An aspartate on a loop of the target, a DUF6265 domain-containing protein from Alphaproteobacteria, gave the binding site a charged landmark beside strands bearing aromatic and aliphatic side chains. The starting design was a helical minibinder of 94 residues. All structures and outcomes described here were computed, and none was tested experimentally.

Target sequence: MRVTLAALALATTLTAPALAGDLDFMTGHWTSGPGPQVTEEIWTDGHGGLFLGVNRTLVDGEARAFEYLRIVWNDAGEGEYCAQPNGGPATCFRLVETGDSHAVFENAEHDFPQRIRYSRDEDTLTATISDMSGEQSFSFVWTRVTD

Starting binder sequence: SEEEQEAAQIFLIIFKLMQDESKIKKVEKIIEKEENEEVKKQLKERLEYKKEKFELEDKGETPKPKQINFFKLMREQIKSAKKNGRSTNDLIKN

Computed backbone of the complex, before any changes:
């Protein structure tokens, strides 16, 4: 019997499943203000594997948009970020990466954005939205509200 | 720049409205206020794409994503707003 073992060693990146604790850096009240446009984002902790959030946009002191937000893990253990702009239909993004004080969510089937990246540095939270290439990106830069 | 940030946020507000089929009439009114014909054309094309997407999803189909050059749209709006002495914020006023 001739057995030619061509073991092609595929370098697979084995990553541990993301856990709710990996996203604790997002918890808090975050504001871009003051200014003629103010955005705010508020996140609960992830008790029970569920983060609840909201986003509010003020333009010249008037509320012009909001979003209901959540991060939840599905039955397969995959994290999912869902946004409901103005309380309307949800658009959901799969958690694809976590690290020290950052997380990336993606939905390549969405028109824009397709990628949402959160990162934190001390009392600064940055949310960057983009297409899948990252070439068309926009960042919200927030400071933590203390009280 | 601060002007780019302000314009970007206004377009994001408009895009969020477009994700809700019940808001299409409101979006149409906002688009008609746009004075830059290229920006208006791009917004109309995106709205027609979203309308088509809603119809396909009602049939259980998945439309292909349509890319948009977000920064080009934003820069054109900034030029038009400066030329007319208007703020980009004016697009979303009632």
């Amino acid at each position: 019997m001739r057995v030619t073992l061509a073991a092609l060693a595929l370098a697979t990146t084995l990553t541990a499943p993301a856990l709710a604790g990996d996203l604790d850096f997002m918890t808090g009240h975050w504001t871009s203000g003051p200014g003629p446009q103010v955005t705010e984002e508020i996140w609960t902790d992830g008790h029970g594997g569920l983060f609840l959030g909201v986003n509010r946009t003020l333009v010249d002191g008037e509320a012009r948009a909001f979003e209901y937000l959540r991060i939840v893990w599905n039955d397969a253990g995959e994290g999912e970020y869902c946004a409901q702009p103005n309380g309307g239909p949800a658009t959901c993004f799969r958690l694809v990466e976590t690290g020290d004080s950052h997380a990336v969510f993606e939905n390549a089937e969405h028109d824009f954005p397709q990628r949402i990246r959160y990162s934190r540095d001390e009392d600064t939270l940055t949310a960057t939205i983009s297409d899948m290439s990252g070439e068309q990106s926009f960042s919200f830069v927030w400071t933590r509200v203390t009280d | 720049s601060e002007e780019e940030q302000e314009a970007a946020q206004i377009f994001l507000i408009i895009f969020k409205l477009m994700q809700d089929e019940s808001k299409i009439k409101k979006v149409e009114k906002i688009i008609e206020k746009e004075e830059n014909e290229e920006v208006k054309k791009q917004l109309k094309e995106r709205l027609e794409y979203k309308k088509e997407k809603f119809e396909l999803e009602d049939k259980g189909e998945t439309p292909k994503p349509k890319q948009i050059n977000f920064f080009k749209l934003m820069r054109e709006q900034i030029k038009s707003a400066k030329k007319n002495g208007r703020s980009t914020n004016d697009l979303i006023k009632n």

That aspartate, Asp111, formed salt bridges with binder Arg46 and Lys50 in helix 3. Binder helix 1 lay across the target's strands, helix 4 met target Gln136 and Ser137, and helix 5 covered target Val59.

## Candidate 1

Leu17Ser+Arg46Phe replaced a helix 1 leucine that grazed target Asn86 and the arginine paired with target Asp111. Predicted affinity was about level, and the starting design was retained. Ser17 still grazed Asn86, while Phe46 rested against Asp111, suggesting that packing by a large side chain could stand in for the salt bridge.

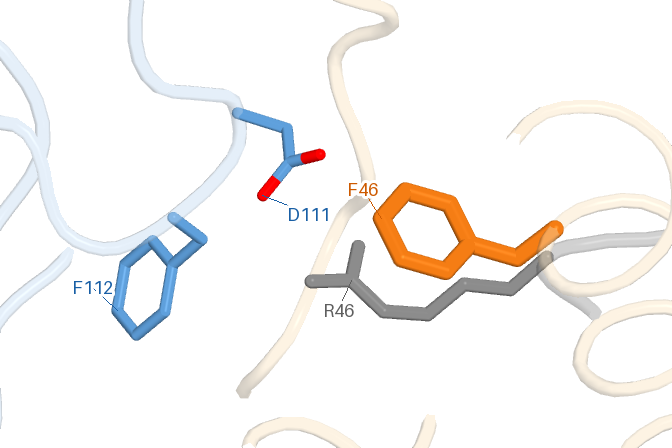
Arg46Phe near target Asp111 and Phe112, with the old side chain gray, the new one orange and target residues blue. Only one of the repeated predictions is pictured each time, with dashes for its possible hydrogen bonds; some don't hold up in repeat predictions, and the text doesn't count them.

## Candidate 2

Arg46Gly+Lys66Leu removed the same arginine and changed a loop lysine that only brushed target Asp111. In predicted binding, the variant was severely impaired. It could not be placed reliably on the target. Glycine may have both forfeited the Asp111 contact and loosened helix 3, although Leu66 could have contributed.

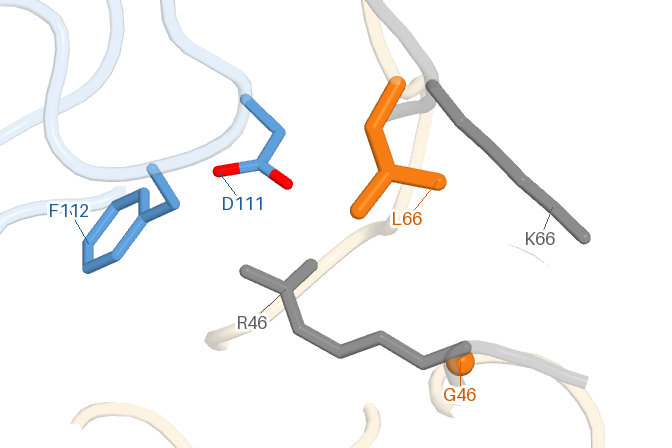
Arg46Gly+Lys66Leu overlaid on the earlier design's pose, near target Asp111 and Phe112.

## Candidate 3

Tyr49Lys+Ile68Gln altered a helix 3 tyrosine lying against target Asp111 and a loop isoleucine with a backbone hydrogen bond to target Gln136. The variant was predicted to engage the target far less strongly than the best design so far. No dependable binding mode emerged, perhaps because the original hydrophobic side chains had braced this part of the binder.

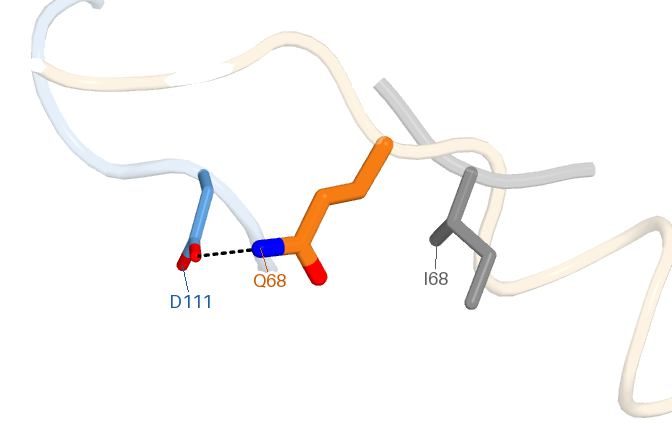
Ile68Gln beside target Asp111.

## Candidate 4

Gln5Trp+Asn69His changed a helix 1 glutamine touching target Phe138 and a loop asparagine at the fringe of target Gln136. Predicted affinity went down. Trp5 spread over target Phe138, Ser139 and Phe140, but His69 found no steady partner, and binder Asp20, Tyr49 and Ile68 lost contacts. The larger ring may have shifted the binder at a cost elsewhere.

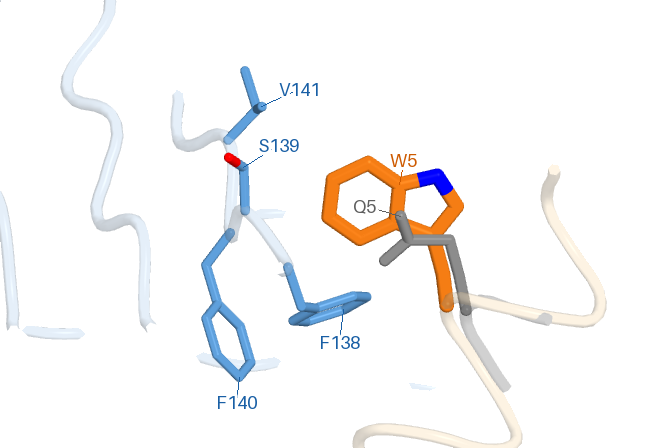
Gln5Trp with target Phe138, Ser139 and Phe140.

## Candidate 5

Asp20Arg+Ile92Gln reversed the charge of a loop residue against target Pro89 and replaced a helix 5 isoleucine against target Val59 and Arg64. Modelled binding was greatly impaired, and the binder's placement became uncertain. Either the new charge or the loss of nonpolar cover over Val59 could have been responsible.

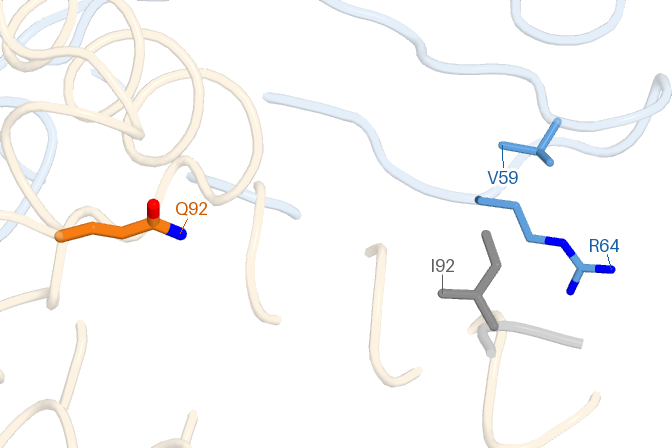
Ile92Gln overlaid on the earlier design's pose, near target Val59 and Arg64.

## Candidate 6

Lys66Asn+Asn89Tyr changed the lysine brushing target Asp111 and a helix 5 asparagine that touched target Val59 and hydrogen-bonded to target Gln37 and Asp60. The variant was predicted to engage the target more strongly and became the best design so far. Tyr89 stayed on Val59 without those hydrogen bonds, and Asn66 remained peripheral. Binder Phe71 now reached target Phe112, and binder Arg75 bonded to target Gln136. Better seating of helix 4 may have outweighed contacts lost at binder Ile10, Asp20 and Tyr49.

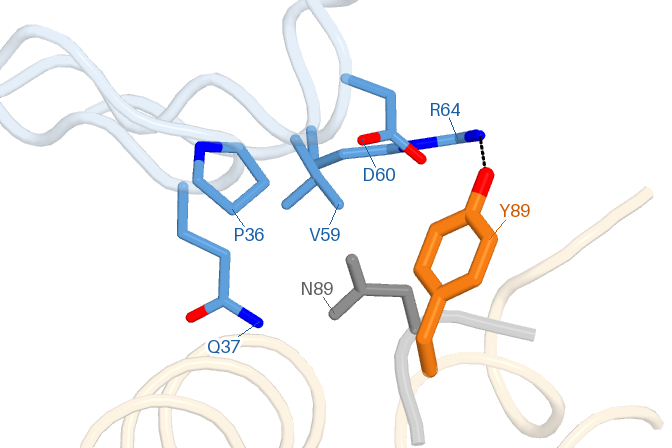
Asn89Tyr with target Gln37, Val59 and Asp60.

## Candidate 7

Gln9Tyr+Phe71Val replaced a helix 1 glutamine on target Phe138 and the helix 4 ring nestled among target Phe112, Gln136, Ser137 and Phe138. Predicted affinity fell sharply. Tyr9 met target Thr39 and Phe140, while Val71 kept only Gln136 and Ser137, and binder Arg75 lost its hydrogen bond. Valine was probably too short to reach the target's aromatic rings.

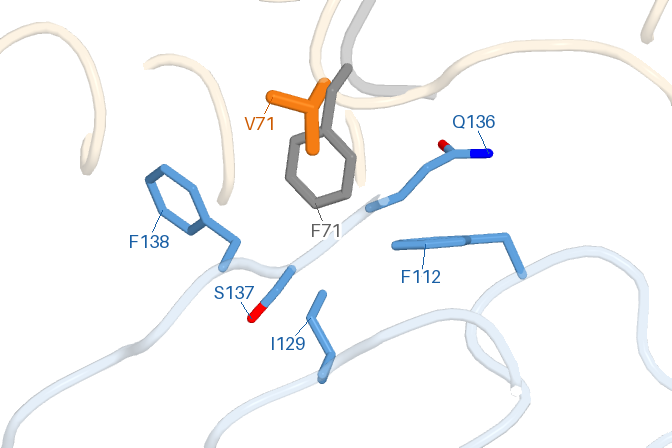
Phe71Val with target Phe112, Gln136, Ser137 and Phe138.

## Candidate 8

Gln5Met+Phe71Leu exchanged that same ring, along with another glutamine touching target Phe138. Computed binding was heavily impaired. Met5 added target Phe140, but Leu71 made only a backbone hydrogen bond to target Gln136, and the binder's Arg75 bond again disappeared. Hydrophobicity alone seemed insufficient at position 71, although neither mutation was tested separately.

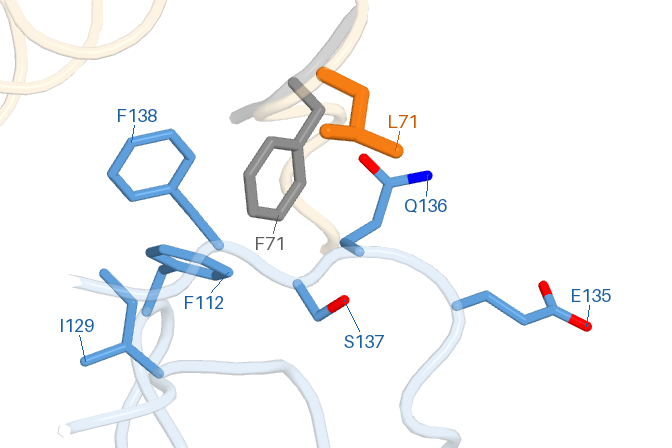
Phe71Leu with target Phe112, Gln136 and Phe138.

## Candidate 9

Gln9Ile+Asn66Lys replaced a helix 1 glutamine on target Phe138 and restored the original lysine at the edge of target Asp111. The variant was predicted to bind more strongly than the best design so far and was carried forward. Ile9 lay against target Gln37, while Lys66 remained marginal. A branched nonpolar residue plausibly suited the strand surface, but the restored charge may also have helped.

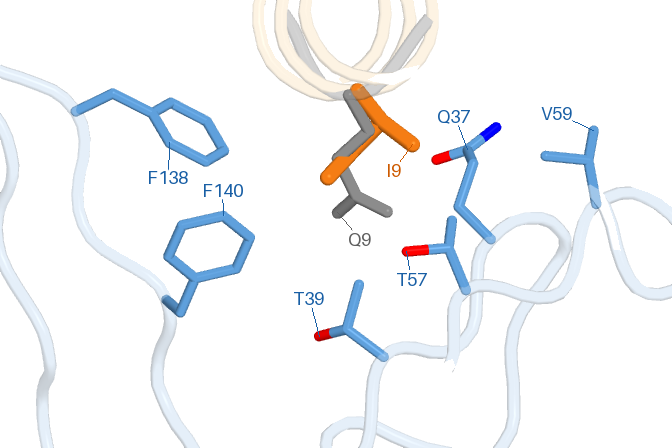
Gln9Ile with target Gln37, Thr39 and Phe138.

## Candidate 10

Glu6Ile+Arg46Leu removed a helix 1 glutamate against target Gln37 and the arginine paired with target Asp111. Predicted affinity dropped. Ile6 kept the Gln37 contact, but Leu46 scarcely reached Asp111, and binder Ile13 left target Thr57 and Arg64. Leucine apparently supplied neither arginine's charge nor phenylalanine's packing.

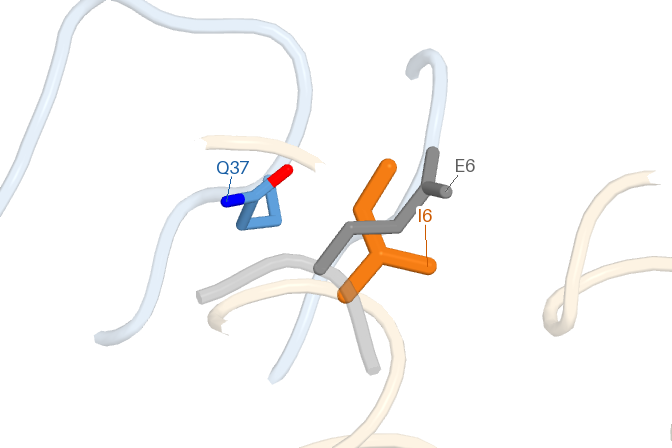
Glu6Ile beside target Gln37.

## Candidate 11

Arg75Tyr+Tyr89His changed the helix 4 arginine bonded to target Gln136 and the tyrosine covering target Val59 and Asp60. In modelled binding, the variant was impaired. His89 touched Val59 and hydrogen-bonded to target Gln37 and Asp60, as asparagine had, while Tyr75 made no lasting contact. The regained bonds seemingly did not repay the loss of the arginine and the larger ring.

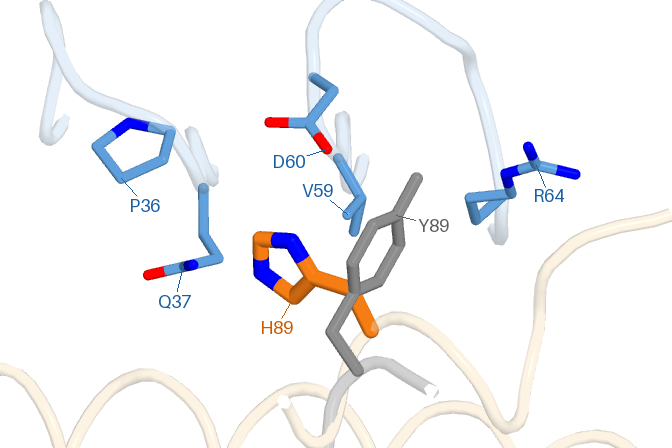
Tyr89His with target Gln37, Val59 and Asp60.

## Candidate 12

Gln67Pro+Phe71Pro replaced a loop glutamine hydrogen-bonded to target Gln114 and the ring contacting target Phe112 and Phe138. The variant was expected to engage the target less strongly than the best design so far. Pro67 had no stable partner, and Pro71 touched only target Gln136. New contacts from binder Phe15, Gln19 and Arg46 may have cushioned these losses.

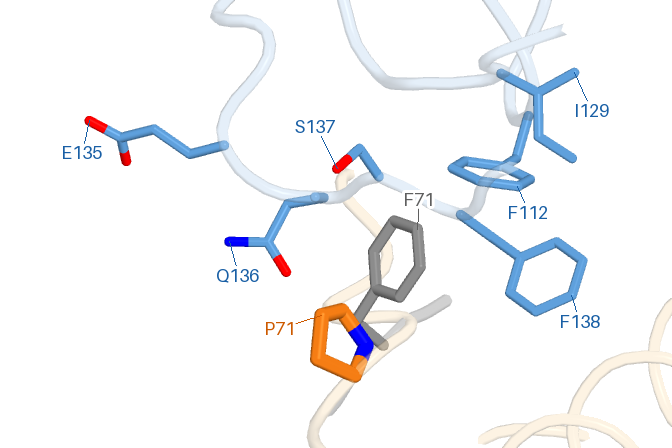
Phe71Pro with target Phe112, Gln136 and Phe138.

## Candidate 13

Ile9Val+Ile13Lys altered helix 1 isoleucines, the first against target Gln37 and the second against target Thr57 and Arg64. Predicted affinity fell steeply, and no reliable complex was obtained. Lysine may have put a partly buried positive charge near Arg64, although this pair alone could not separate the two mutations.

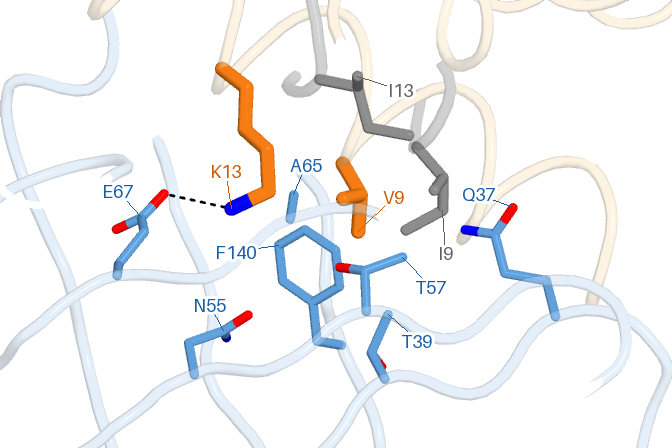
Ile9Val+Ile13Lys with target Gln37, Thr39, Thr57 and Glu67.

## Candidate 14

Arg46Ala+Phe71Tyr truncated the arginine paired with target Asp111 and added a hydroxyl to the ring on target Phe112 and Phe138. Predicted binding was severely impaired. Ala46 lost steady contact. Tyr71 stayed by target Gln136 and bonded to the backbone of target Ser137, but left both phenylalanines. The hydroxyl may have redirected the ring, compounding the missing salt bridge.

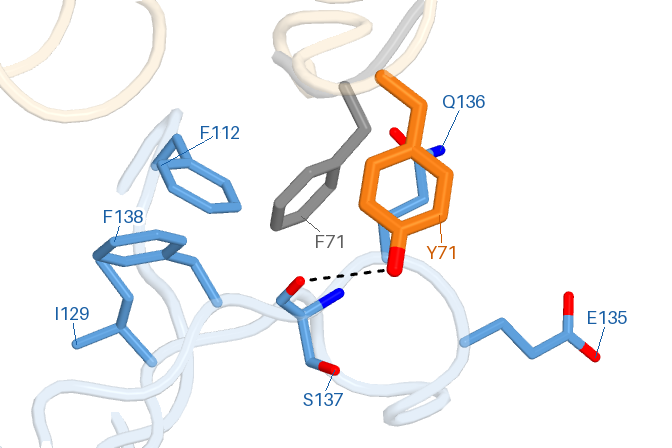
Phe71Tyr with target Phe112, Ser137 and Phe138.

## Candidate 15

Gln19Ser+Arg75Leu shortened a helix 1 glutamine on target Pro85 and replaced the arginine bonded to target Gln136. The modelled variant engaged the target less strongly than the best design so far. Ser19 only skimmed target Pro85 and Pro89, Leu75 had no steady partner, and binder Phe71 slipped from target Phe138. Both new side chains were probably too short to maintain the original contacts.

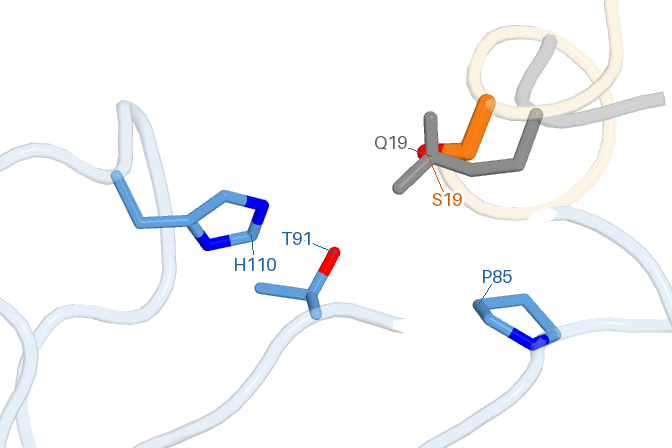
Gln19Ser with target Pro85, Thr91 and His110.

## Candidate 16

Leu12Phe+Phe15Lys changed a helix 1 leucine seated on target Ile129 and Phe140 and a nearby phenylalanine grazing target Phe112. Predicted affinity was far lower. Yet Phe12 added target Phe138, and Lys15 lay against Phe112 and bonded to its backbone, while binder Phe70 lost Phe112. The contacts did not explain so large a decline; crowding or charge burial was possible.

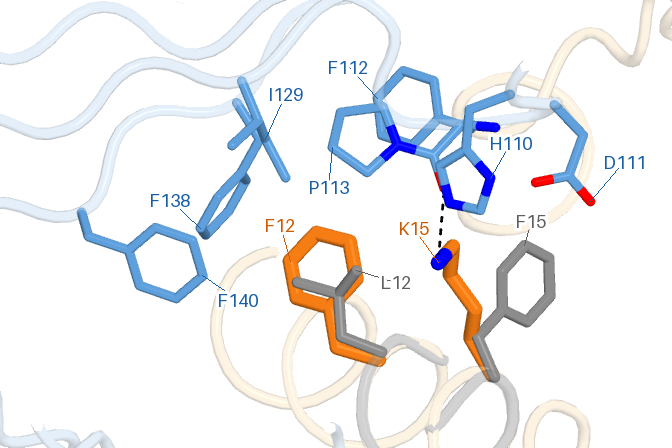
Leu12Phe+Phe15Lys with target Phe112, Ile129, Phe138 and Phe140.

## Candidate 17

Ile9Val+Ile68His changed the isoleucine on target Gln37 and a loop isoleucine then resting on target Asp111. Predicted binding was essentially unchanged, and neither mutation was kept. Val9 preserved the Gln37 contact, while His68 met target Phe112 and hydrogen-bonded to target Asp131. Valine's apparent tolerance here pointed to Ile13Lys as the likelier liability in candidate 13.

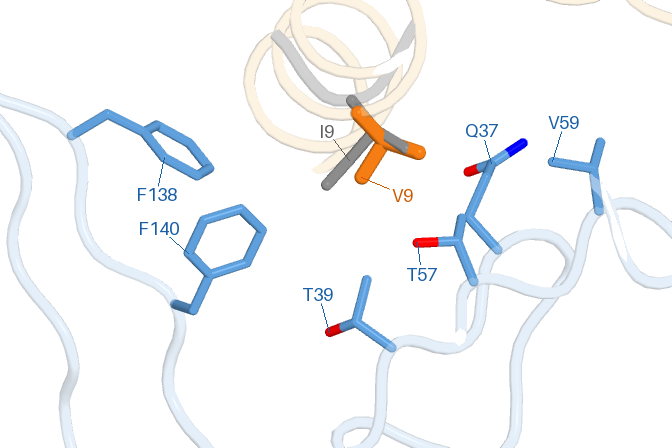
Ile9Val with target Gln37, Thr39 and Thr57.

## Candidate 18

Gln19Ile+Phe70Val replaced the glutamine on target Pro85 and a helix 4 phenylalanine on target Phe112. The variant was predicted to engage the target much less strongly than the best design so far. Ile19 made only glancing contacts around Pro85, whereas Val70 still touched Phe112 and gained a backbone hydrogen bond to target Gln136. Binder Ile13 and Ile92 lost interactions with target Arg64, suggesting that the smaller side chains had changed the overall fit.

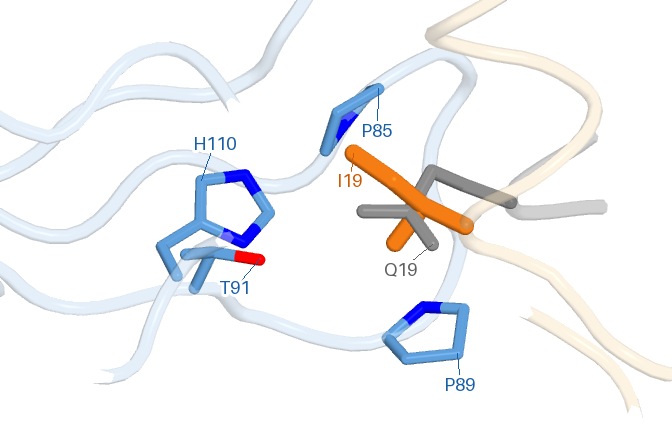
Gln19Ile with target Pro85, Pro89, Thr91 and His110.

## The final design and the target's preferences

The best design overall was candidate 9, which differed from the start by Gln9Ile+Asn89Tyr and was predicted to bind far better.

Final binder sequence: SEEEQEAAIIFLIIFKLMQDESKIKKVEKIIEKEENEEVKKQLKERLEYKKEKFELEDKGETPKPKQINFFKLMREQIKSAKKNGRSTYDLIKN

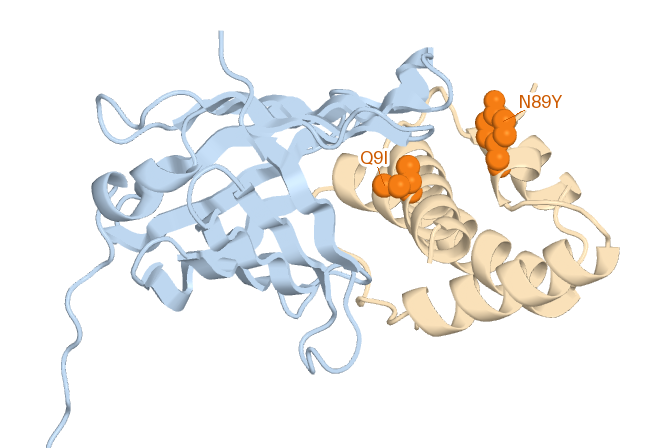
The final complex, with the target pale blue, the binder pale orange and the Gln9Ile+Asn89Tyr side chains as orange spheres.

The predictions favored a binder with aliphatic residues along helix 1: isoleucine or valine at position 9 against target Gln37, Leu12 on target Ile129 and Phe140, and Ile13 on target Thr57 and Arg64. In helix 4, they favored Phe70 and Phe71 against target Phe112, with Phe71 also reaching target Phe138 and Arg75 bonding to target Gln136. In helix 5, they favored Tyr89 over target Val59 and Asp60, with Ile92 on target Arg64.

Around this core, target Asp111 was best served by a large side chain at binder position 46, either arginine or apparently phenylalanine, and binder Gln19 stayed against target Pro85. The salt bridges from binder Lys16 to target Glu67 and binder Lys50 to Asp111 persisted but were never varied.

Because mutations came in pairs, individual liabilities remained inferences. The predictions argued against replacing binder Phe71 or Arg75, shrinking position 46, or introducing lysine or bulky rings along the contact face of helix 1, even where the new side chain added contacts of its own.